# Shaping a helical minibinder against a bacterial flavin-nucleotide-binding protein

The starting design is an 82-residue minibinder that lays its second and third helices against a bacterial flavin-nucleotide-binding protein, covering a patch of strands, loops and helices.

The target sequence: MDQYHPKRKRNEIISEGEKTALLKAGNHVTIALCDNNIPYIVTMSYGLDAECNVLYFHCANKGDKLDFIRKNANACATLIKDNGYLETRCDHDYESLVIRGAMCIVDELAEKKHGLQIILNHLEKDPQPIFDRNIKDDHSYDGVTIIKMSIDSSIGKKYMG

The starting binder: MNRFQRRILRAMASEPGGDTPALRQFNRVARRAARRMEERVAAGGDLEEIEFRLRLFASNHFSSVAKLLGMTPEELDEELSR

Predicted starting complex, target first:
């Protein structure tokens, strides 16, 4: 599948390092899913596993998103960093990232532990108290739904107002 | 680390030709991951944790890793199932 390329005028394709920086600084993405040509969109907080190039998400054990993921793993996600409307110029200063990859529900306990750790480390200044409050033993993970999305390809652009 | 795991790590560390922007991006990610795993091995890191991370990388990027190894997806699935 070919990558989507941003418009050339006033936009700049960002580097791999800039993409990683956007993902490290961000905390949520909007994800498009599709089953039998029926689209579904959801916004979720994530943790970035930069080494494995994967996003991890935590969600409730039920919901339409899980049904869509089970039927079609193909997903597209976007992240926007809005730097603000440029008053007097009728312009916006922003950075964006479009990610394509596969989503699946994590079943293996070892990966559930890993994924939750990635999410909490990404979102929390101090993840240990959150861990201690919610996780007592391996059975605590029975109530935890972890989803992952591989980052198979991406394209980012920066609006140079 | 077993022989197949070492083969994966060597393939990730190499610089194969990239026919598409997606494959070139994957190859850069793979090389970075391999370097970091090798650094952790050299620093005396937890080998079981490093092997777990390598398995996750291969499963999360299955088609690309198969291509790096010159294997079909079926062949890679067979090897990872051993």
């Amino acid at each position: 599948m070919d990558q989507y390329h941003p418009k050339r005028k006033r936009n700049e394709i960002i580097s791999e390092g800039e993409k990683t920086a956007l993902l490290k600084a961000g905390n949520h993405v909007t994800i498009a899913l599709c089953d039998n040509n029926i689209p579904y969109i959801v916004t979720m907080s994530y943790g970035l596993d930069a080494e494995c190039n994967v996003l991890y998400f935590h969600c409730a054990n039920k919901g339409d998103k899980l049904d869509f993921i089970r039927k079609n793993a193909n997903a597209c996600a976007t992240l926007i960093k809005d730097n603000g409307y440029l008053e007097t110029r009728c312009d916006h200063d922003y950075e964006s990232l479009v990610i394509r990859g596969a989503m699946c529900i994590v079943d293996e306990l070892a990966e559930k532990k890993h994924g939750l750790q990635i999410i909490l480390n990404h979102l929390e200044k101090d993840p240990q108290p959150i861990f201690d409050r919610n996780i007592k033993d391996d059975h605590s993970y029975d109530g935890v739904t972890i989803i992952k999305m591989s980052i198979d390809s991406s394209i980012g652009k920066k609006y140079m107002g | 680390m077993n022989r197949f795991q070492r083969r994966i790590l060597r393939a990730m560390a190499s610089e194969p030709g990239g026919d598409t922007p997606a494959l070139r991006q994957f190859n850069r990610v793979a090389r970075r991951a391999a370097r970091r795993m090798e650094e952790r091995v050299a620093a005396g890191g937890d080998l079981e944790e490093i092997e777990f991370r390598l398995r996750l990388f291969a499963s999360n990027h299955f088609s690309s890793v198969a291509k790096l190894l010159g294997m079909t997806p079926e062949e890679l699935d067979e090897e990872l199932s051993r």

On the binder's helix 2, Gln25 hydrogen-bonds to the target's Glu16 and Ser154, Val29 rests on its Asn53, and Arg40 pairs with its Glu51. On helix 3, Arg53 forms salt bridges with the target's Asp49 and Glu51, Phe52 and Leu56 lean on the target helix carrying Glu111 and His114, and Asn60 reaches the target's Lys148.

Every structure and outcome here is computed, and nothing has been measured in a lab. Each mutant is built on the running best and compared with it.

## The near end of helix 2

What does V29T do in the middle of helix 2? It is predicted to bind worse. The binder's Val29 sits against the target's Asn53, and with threonine there the complex has no reliable pose. The two side chains are nearly the same shape, so the likely cost is a polar hydroxyl where a methyl group made the contact.

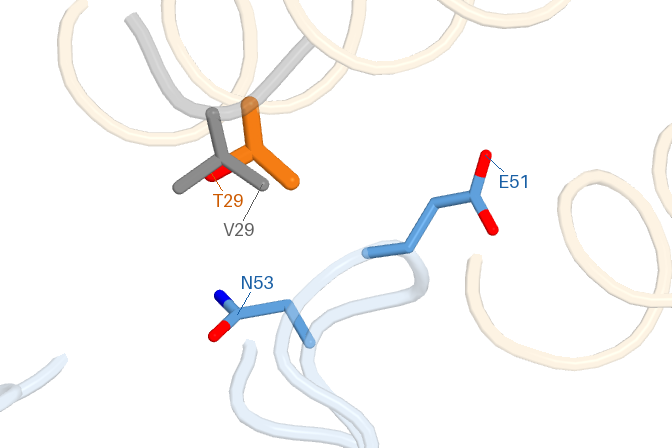
V29T beside the target's Glu51 and Asn53, with the old side chain in gray, the new one in orange and target residues in blue. Dashes in these pictures mark polar contacts in a single prediction; some don't hold up in repeat predictions, and the text doesn't count them.

How does Q25W fare, one turn earlier? This mutant ranks worse. The amide of the binder's Gln25 bonds to both the target's Glu16 and the backbone of its Ser154. Tryptophan is much bulkier and lacks the amide oxygen, so it probably cannot serve both partners, and no dependable placement emerges.

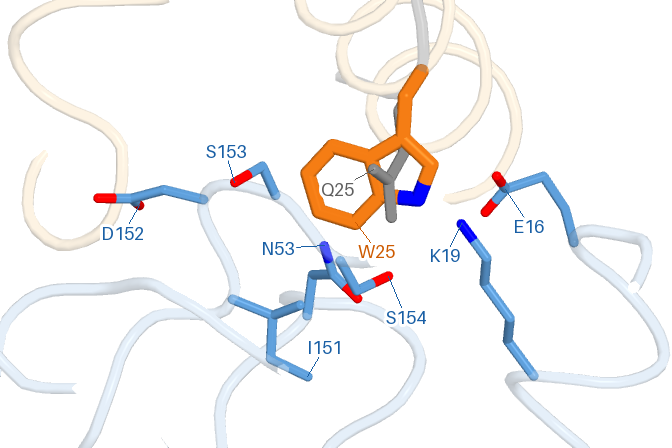
Q25W laid onto the earlier pose, near the target's Glu16, Asn53 and Ser154.

## Along helix 3

What happens with S59R, near the end of helix 3? It is predicted to bind better and becomes the running best. The binder's Ser59 only grazes the target's Lys148, and arginine finds no lasting partner. Elsewhere, the binder's Leu56 picks up the target's Cys52 while Gln25 lets go of the target's Glu16. These shifts do not clearly explain the gain.

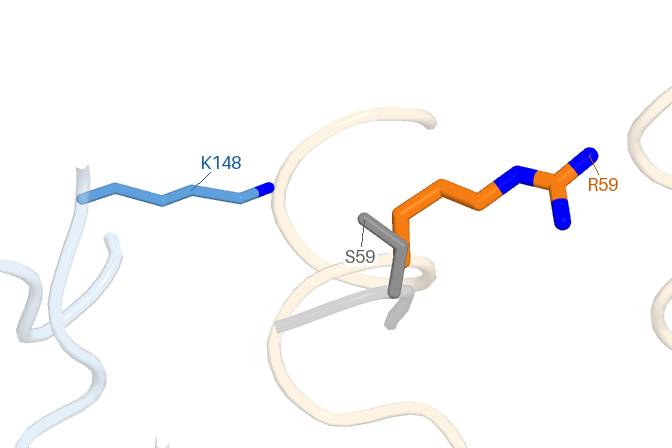
S59R with the target's Lys148.

What about R40P, R53L and L56I together? The trio is computed to be highly unfavorable. The binder's Arg40 and Arg53 both pair with target carboxylates, and its Leu56 nestles against the target's Cys52, Glu111 and His114. The mutant has no trustworthy pose. Lost charges, a helix-breaking proline and a side chain branched close to the backbone could each contribute.

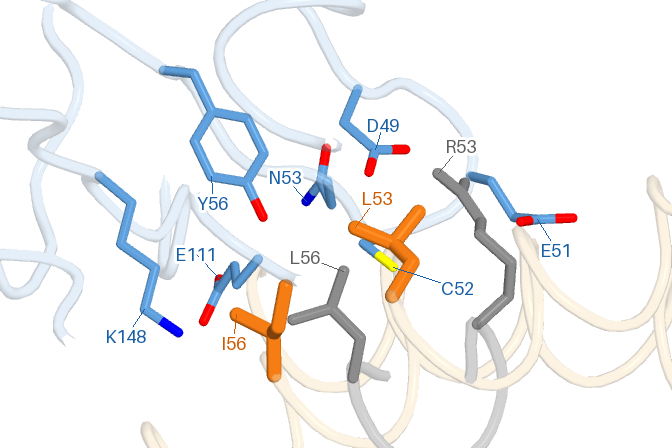
L56I and R53L laid onto the earlier pose, with the target's Asp49, Glu51, Cys52 and Glu111.

How does N60D compare? It is predicted to be harmless, with no gain either, and is not kept. Like asparagine, aspartate touches the target's Val54, and it turns the hydrogen bond to the target's Lys148 into a salt bridge. It also brings negative charge near the target's Glu111, so attraction and repulsion may cancel. The binder's Leu56 loses its contact with the target's Cys52.

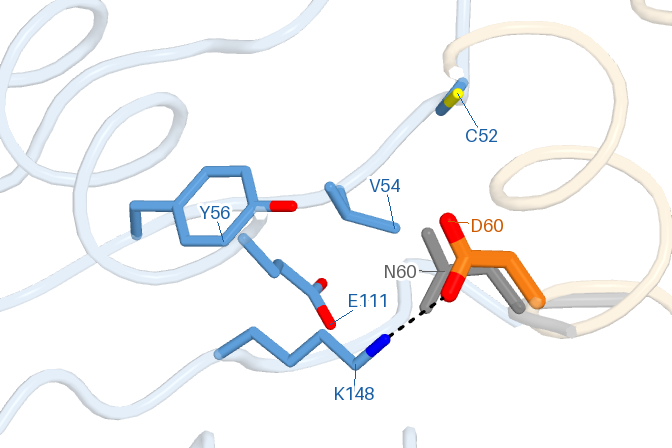
N60D among the target's Val54, Glu111 and Lys148.

And E49K, a charge reversal earlier in helix 3? It ranks about the same, and the running best stands. Neither glutamate nor lysine at binder position 49 keeps contact with the target, which probably explains the indifference. Leu56 again slips off the target's Cys52.

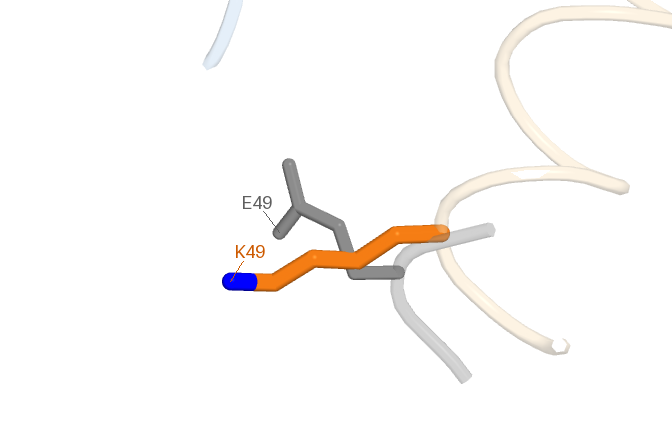
E49K, with no target residue close enough to draw.

What does R53Y do by itself? It is expected to reduce affinity sharply. The binder's Arg53 pairs with the target's Asp49 and Glu51 and hydrogen-bonds to its His114. With tyrosine, the binder finds no convincing position. A neutral ring can pack and donate a hydrogen bond, but offers no charge to the two carboxylates.

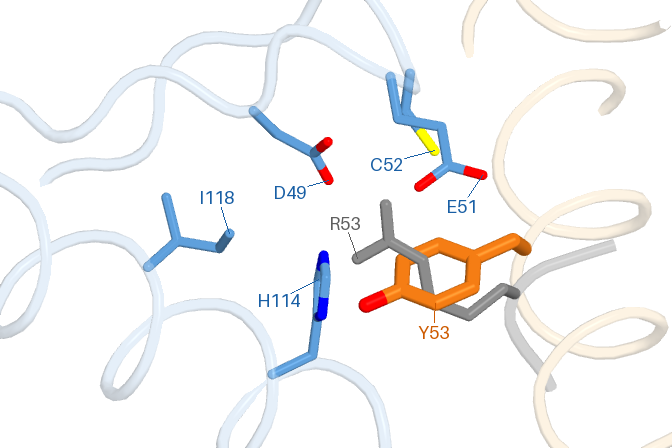
R53Y near the target's Asp49, Glu51 and His114.

What comes of combining R55K, N60S and F62L? This mutant is predicted to bind far better, and all three changes join the running best. Lys55 gives up the salt bridge that Arg55 made with the target's Glu108. Ser60 keeps the hydrogen bond to the target's Lys148 but sheds asparagine's packing there and on Val54. Position 62, in helix 4, has no regular target contact before or after.

Meanwhile the binder's Gln25 regains the target's Glu16 and bonds to the backbone of its Ser154. A smaller residue at 60 may let the binder settle more comfortably, but no single change can take the credit.

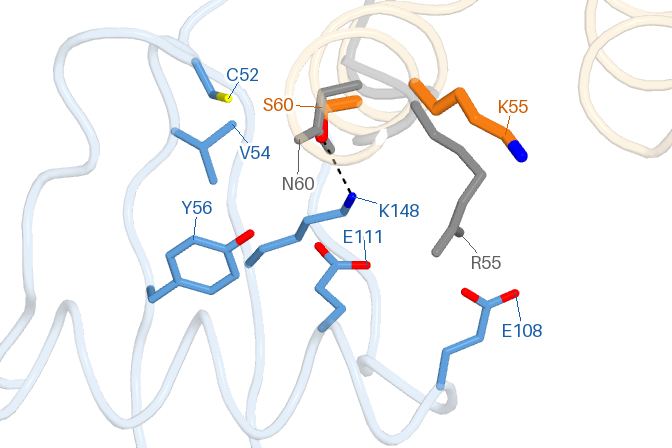
N60S and R55K with the target's Val54, Glu108, Glu111 and Lys148.

Where does R53G land? Far worse than the running best, by prediction. The binder's salt bridges from this position to the target's Asp49 and Glu51 vanish, along with the packing on its His114, and glycine merely brushes the target's Cys52. With both a large ring and no side chain ranking poorly, the arginine's charge and reach look like what counts.

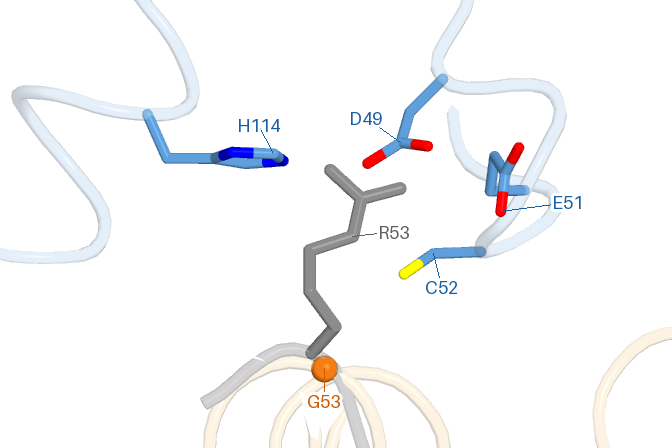
R53G beside the target's Asp49, Glu51, Cys52 and His114.

## Across the two contact helices

How do F26N, V29Q and M37N, all in helix 2, work out? They are computed to be strongly unfavorable, despite new hydrogen bonds. The binder's Asn26 bonds to the backbone of the target's Asp152, which Phe26 did not steadily touch. Gln29 stays on the target's Asn53 and adds a bond to its Glu16.

However, Asn37 hardly reaches the target's Glu51, where Met37 packed and the binder's Arg36 now moves in, and the binder's Arg28 loses a salt bridge to Glu16. Replacing three hydrophobic side chains with amides may weaken the binder's own packing too, though their effects cannot be separated.

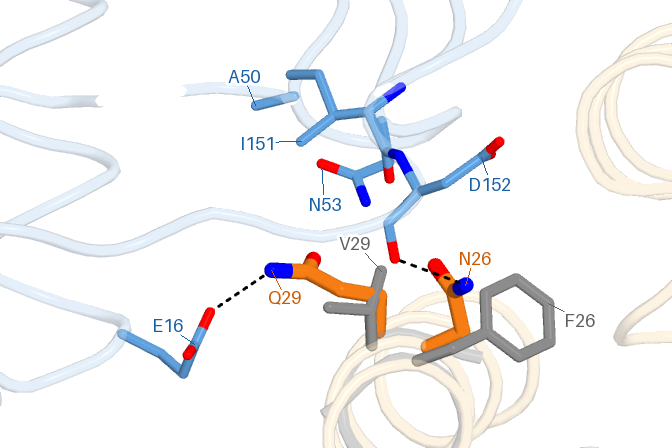
V29Q and F26N with the target's Glu16, Asn53 and Asp152.

What is the effect of A22G, A33D and F57V? The mutant ranks far worse and has no credible pose. The binder's Ala22 lightly touches the target's Asp152 and Ser153, Ala33 skims its Glu51, and Phe57 covers its Cys52. Glycine may loosen the helix, aspartate would face a like charge, and valine offers less cover. Any of these could be responsible.

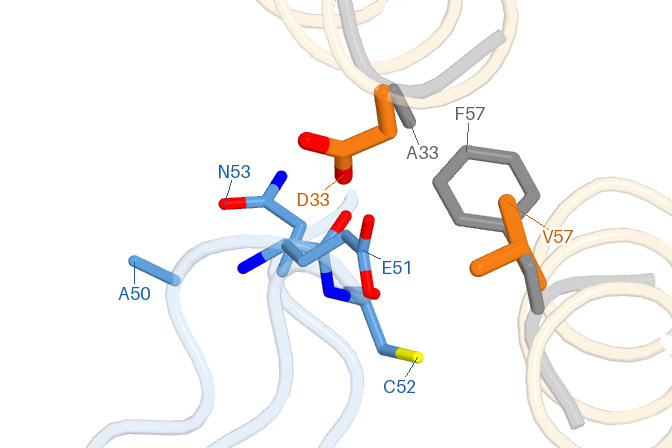
F57V and A33D laid onto the earlier pose, by the target's Glu51, Cys52 and Asn53.

What about F52T, in helix 3? It is predicted to be very harmful. The binder's Phe52 lies against the target's Ala110 and His114, while threonine holds on to neither. The binder's Leu56 also leaves His114, Gln25 loses a bond to the target's Ser154, and Arg28 parts from its Glu16, although His61 gains a bond to its Asp152. The ring appears to steady the whole arrangement.

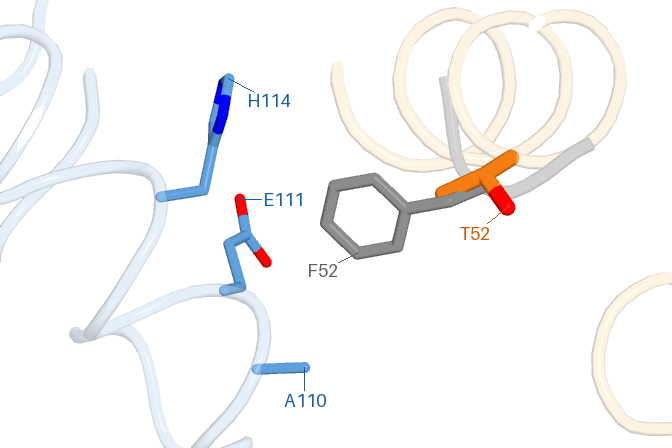
F52T facing the target's Ala110, Glu111 and His114.

How does the set R40E, F52L and R53E perform? It is predicted to bind much worse, with no reliable placement. Two binder arginines that paired with the target's Glu51, one also with its Asp49, become negative, and leucine replaces the ring on the target's His114. Repulsion is a plausible cause, but the changes are not isolated here.

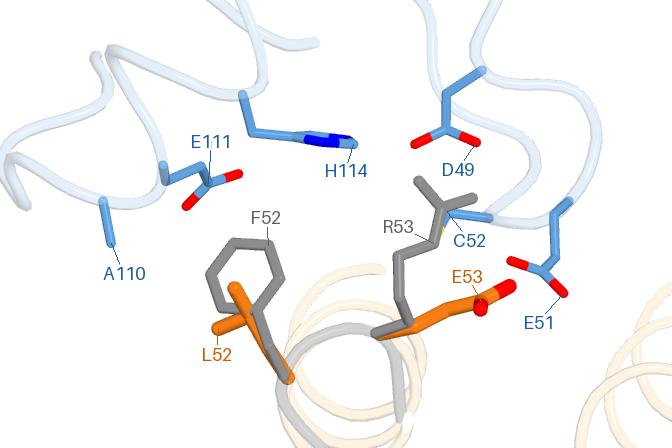
R53E and F52L laid onto the earlier pose, with the target's Asp49, Glu51, Ala110 and His114.

## The sides and ends of the contact helices

What does N27E bring to helix 2? Predicted binding is essentially unchanged, and the change is not adopted. Neither side chain at binder position 27 engages the target. Its neighbor Arg28 loses the salt bridge to the target's Glu16, suggesting that this pair is dispensable.

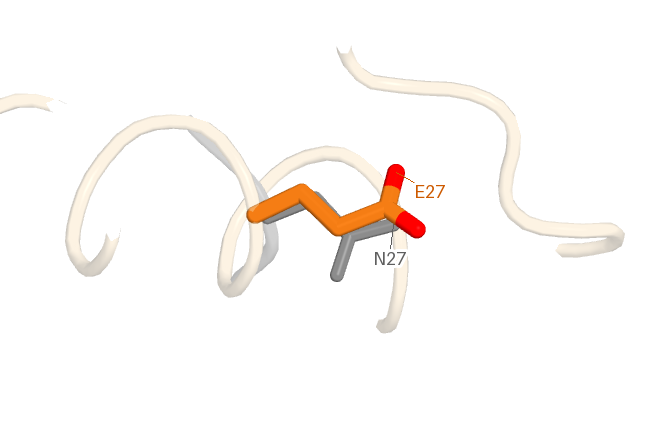
N27E, with no target residue near enough to show.

And R36S, further along the same helix? It is expected to enhance affinity and enters the running best. The binder's Arg36 scarcely meets the target's Glu51, whereas serine hydrogen-bonds to it. With Arg40 and Arg53 already supplying positive charge there, a short hydroxyl may be more useful than another long, flexible arginine.

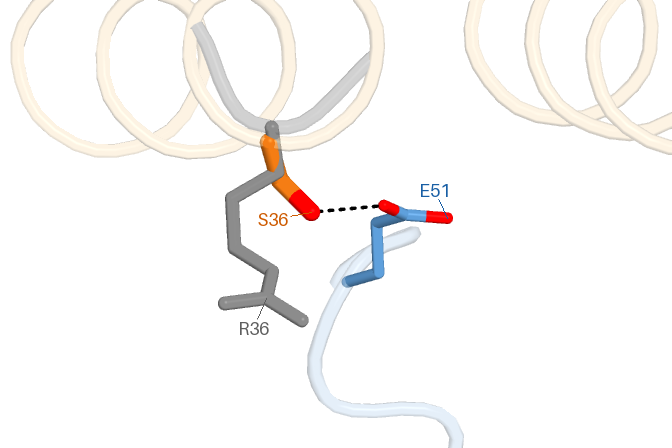
R36S with the target's Glu51.

What happens with S60W, at the end of helix 3? It is computed to be severely unfavorable. The binder's Ser60 hydrogen-bonds to the target's Lys148, and with tryptophan no well-defined complex emerges. Asparagine, aspartate and serine all fit here, so the site seems to suit small polar groups and lack room for an indole.

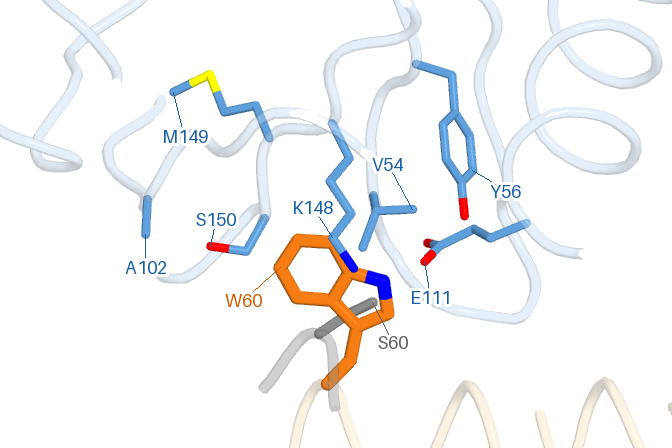
S60W among the target's Val54, Tyr56, Glu111 and Lys148.

## What this target wants

The best design carries R36S, R55K, S59R, N60S and F62L. It is predicted to bind far better than the start, with a confidently modelled interface.

Its sequence: MNRFQRRILRAMASEPGGDTPALRQFNRVARRAARSMEERVAAGGDLEEIEFRLKLFARSHLSSVAKLLGMTPEELDEELSR

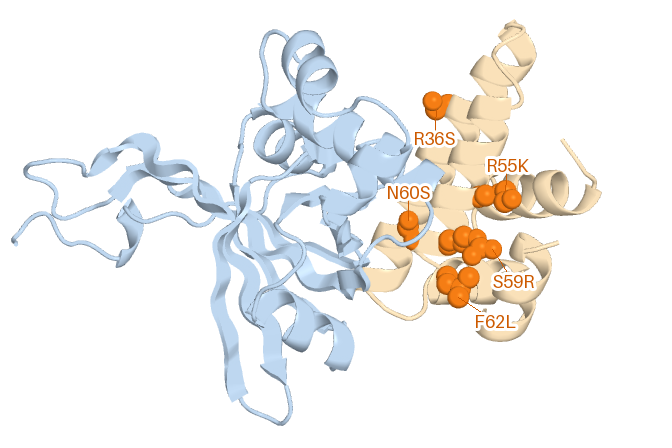
The final complex, with the target in pale blue, the binder in pale orange and the changed side chains as orange spheres.

The predictions favor positive and hydrogen-bonding groups around the target's Asp49 and Glu51. The binder's Arg53 has the clearest support, accompanied by Arg40 and a serine at 36. They also favor a large hydrophobic ring at binder position 52, against the target's Ala110 and His114. Leu56 and Phe57 complete that patch over the target's Cys52, though neither is tested alone.

At the edges, the favored binder residues are glutamine at 25 for the target's Glu16 and Ser154, valine at 29 against its Asn53, and a small polar residue at 60 for its Lys148. Arg59 is favored for reasons the contacts leave open, while positions 27 and 49 tolerate the changes tried.

The predictions argue against replacing Arg53, trading Phe52 for a small polar residue, making position 29 polar, or putting tryptophan at 25 or 60. Acidic residues facing the target's Glu51 also look risky, although that evidence comes only from combined changes.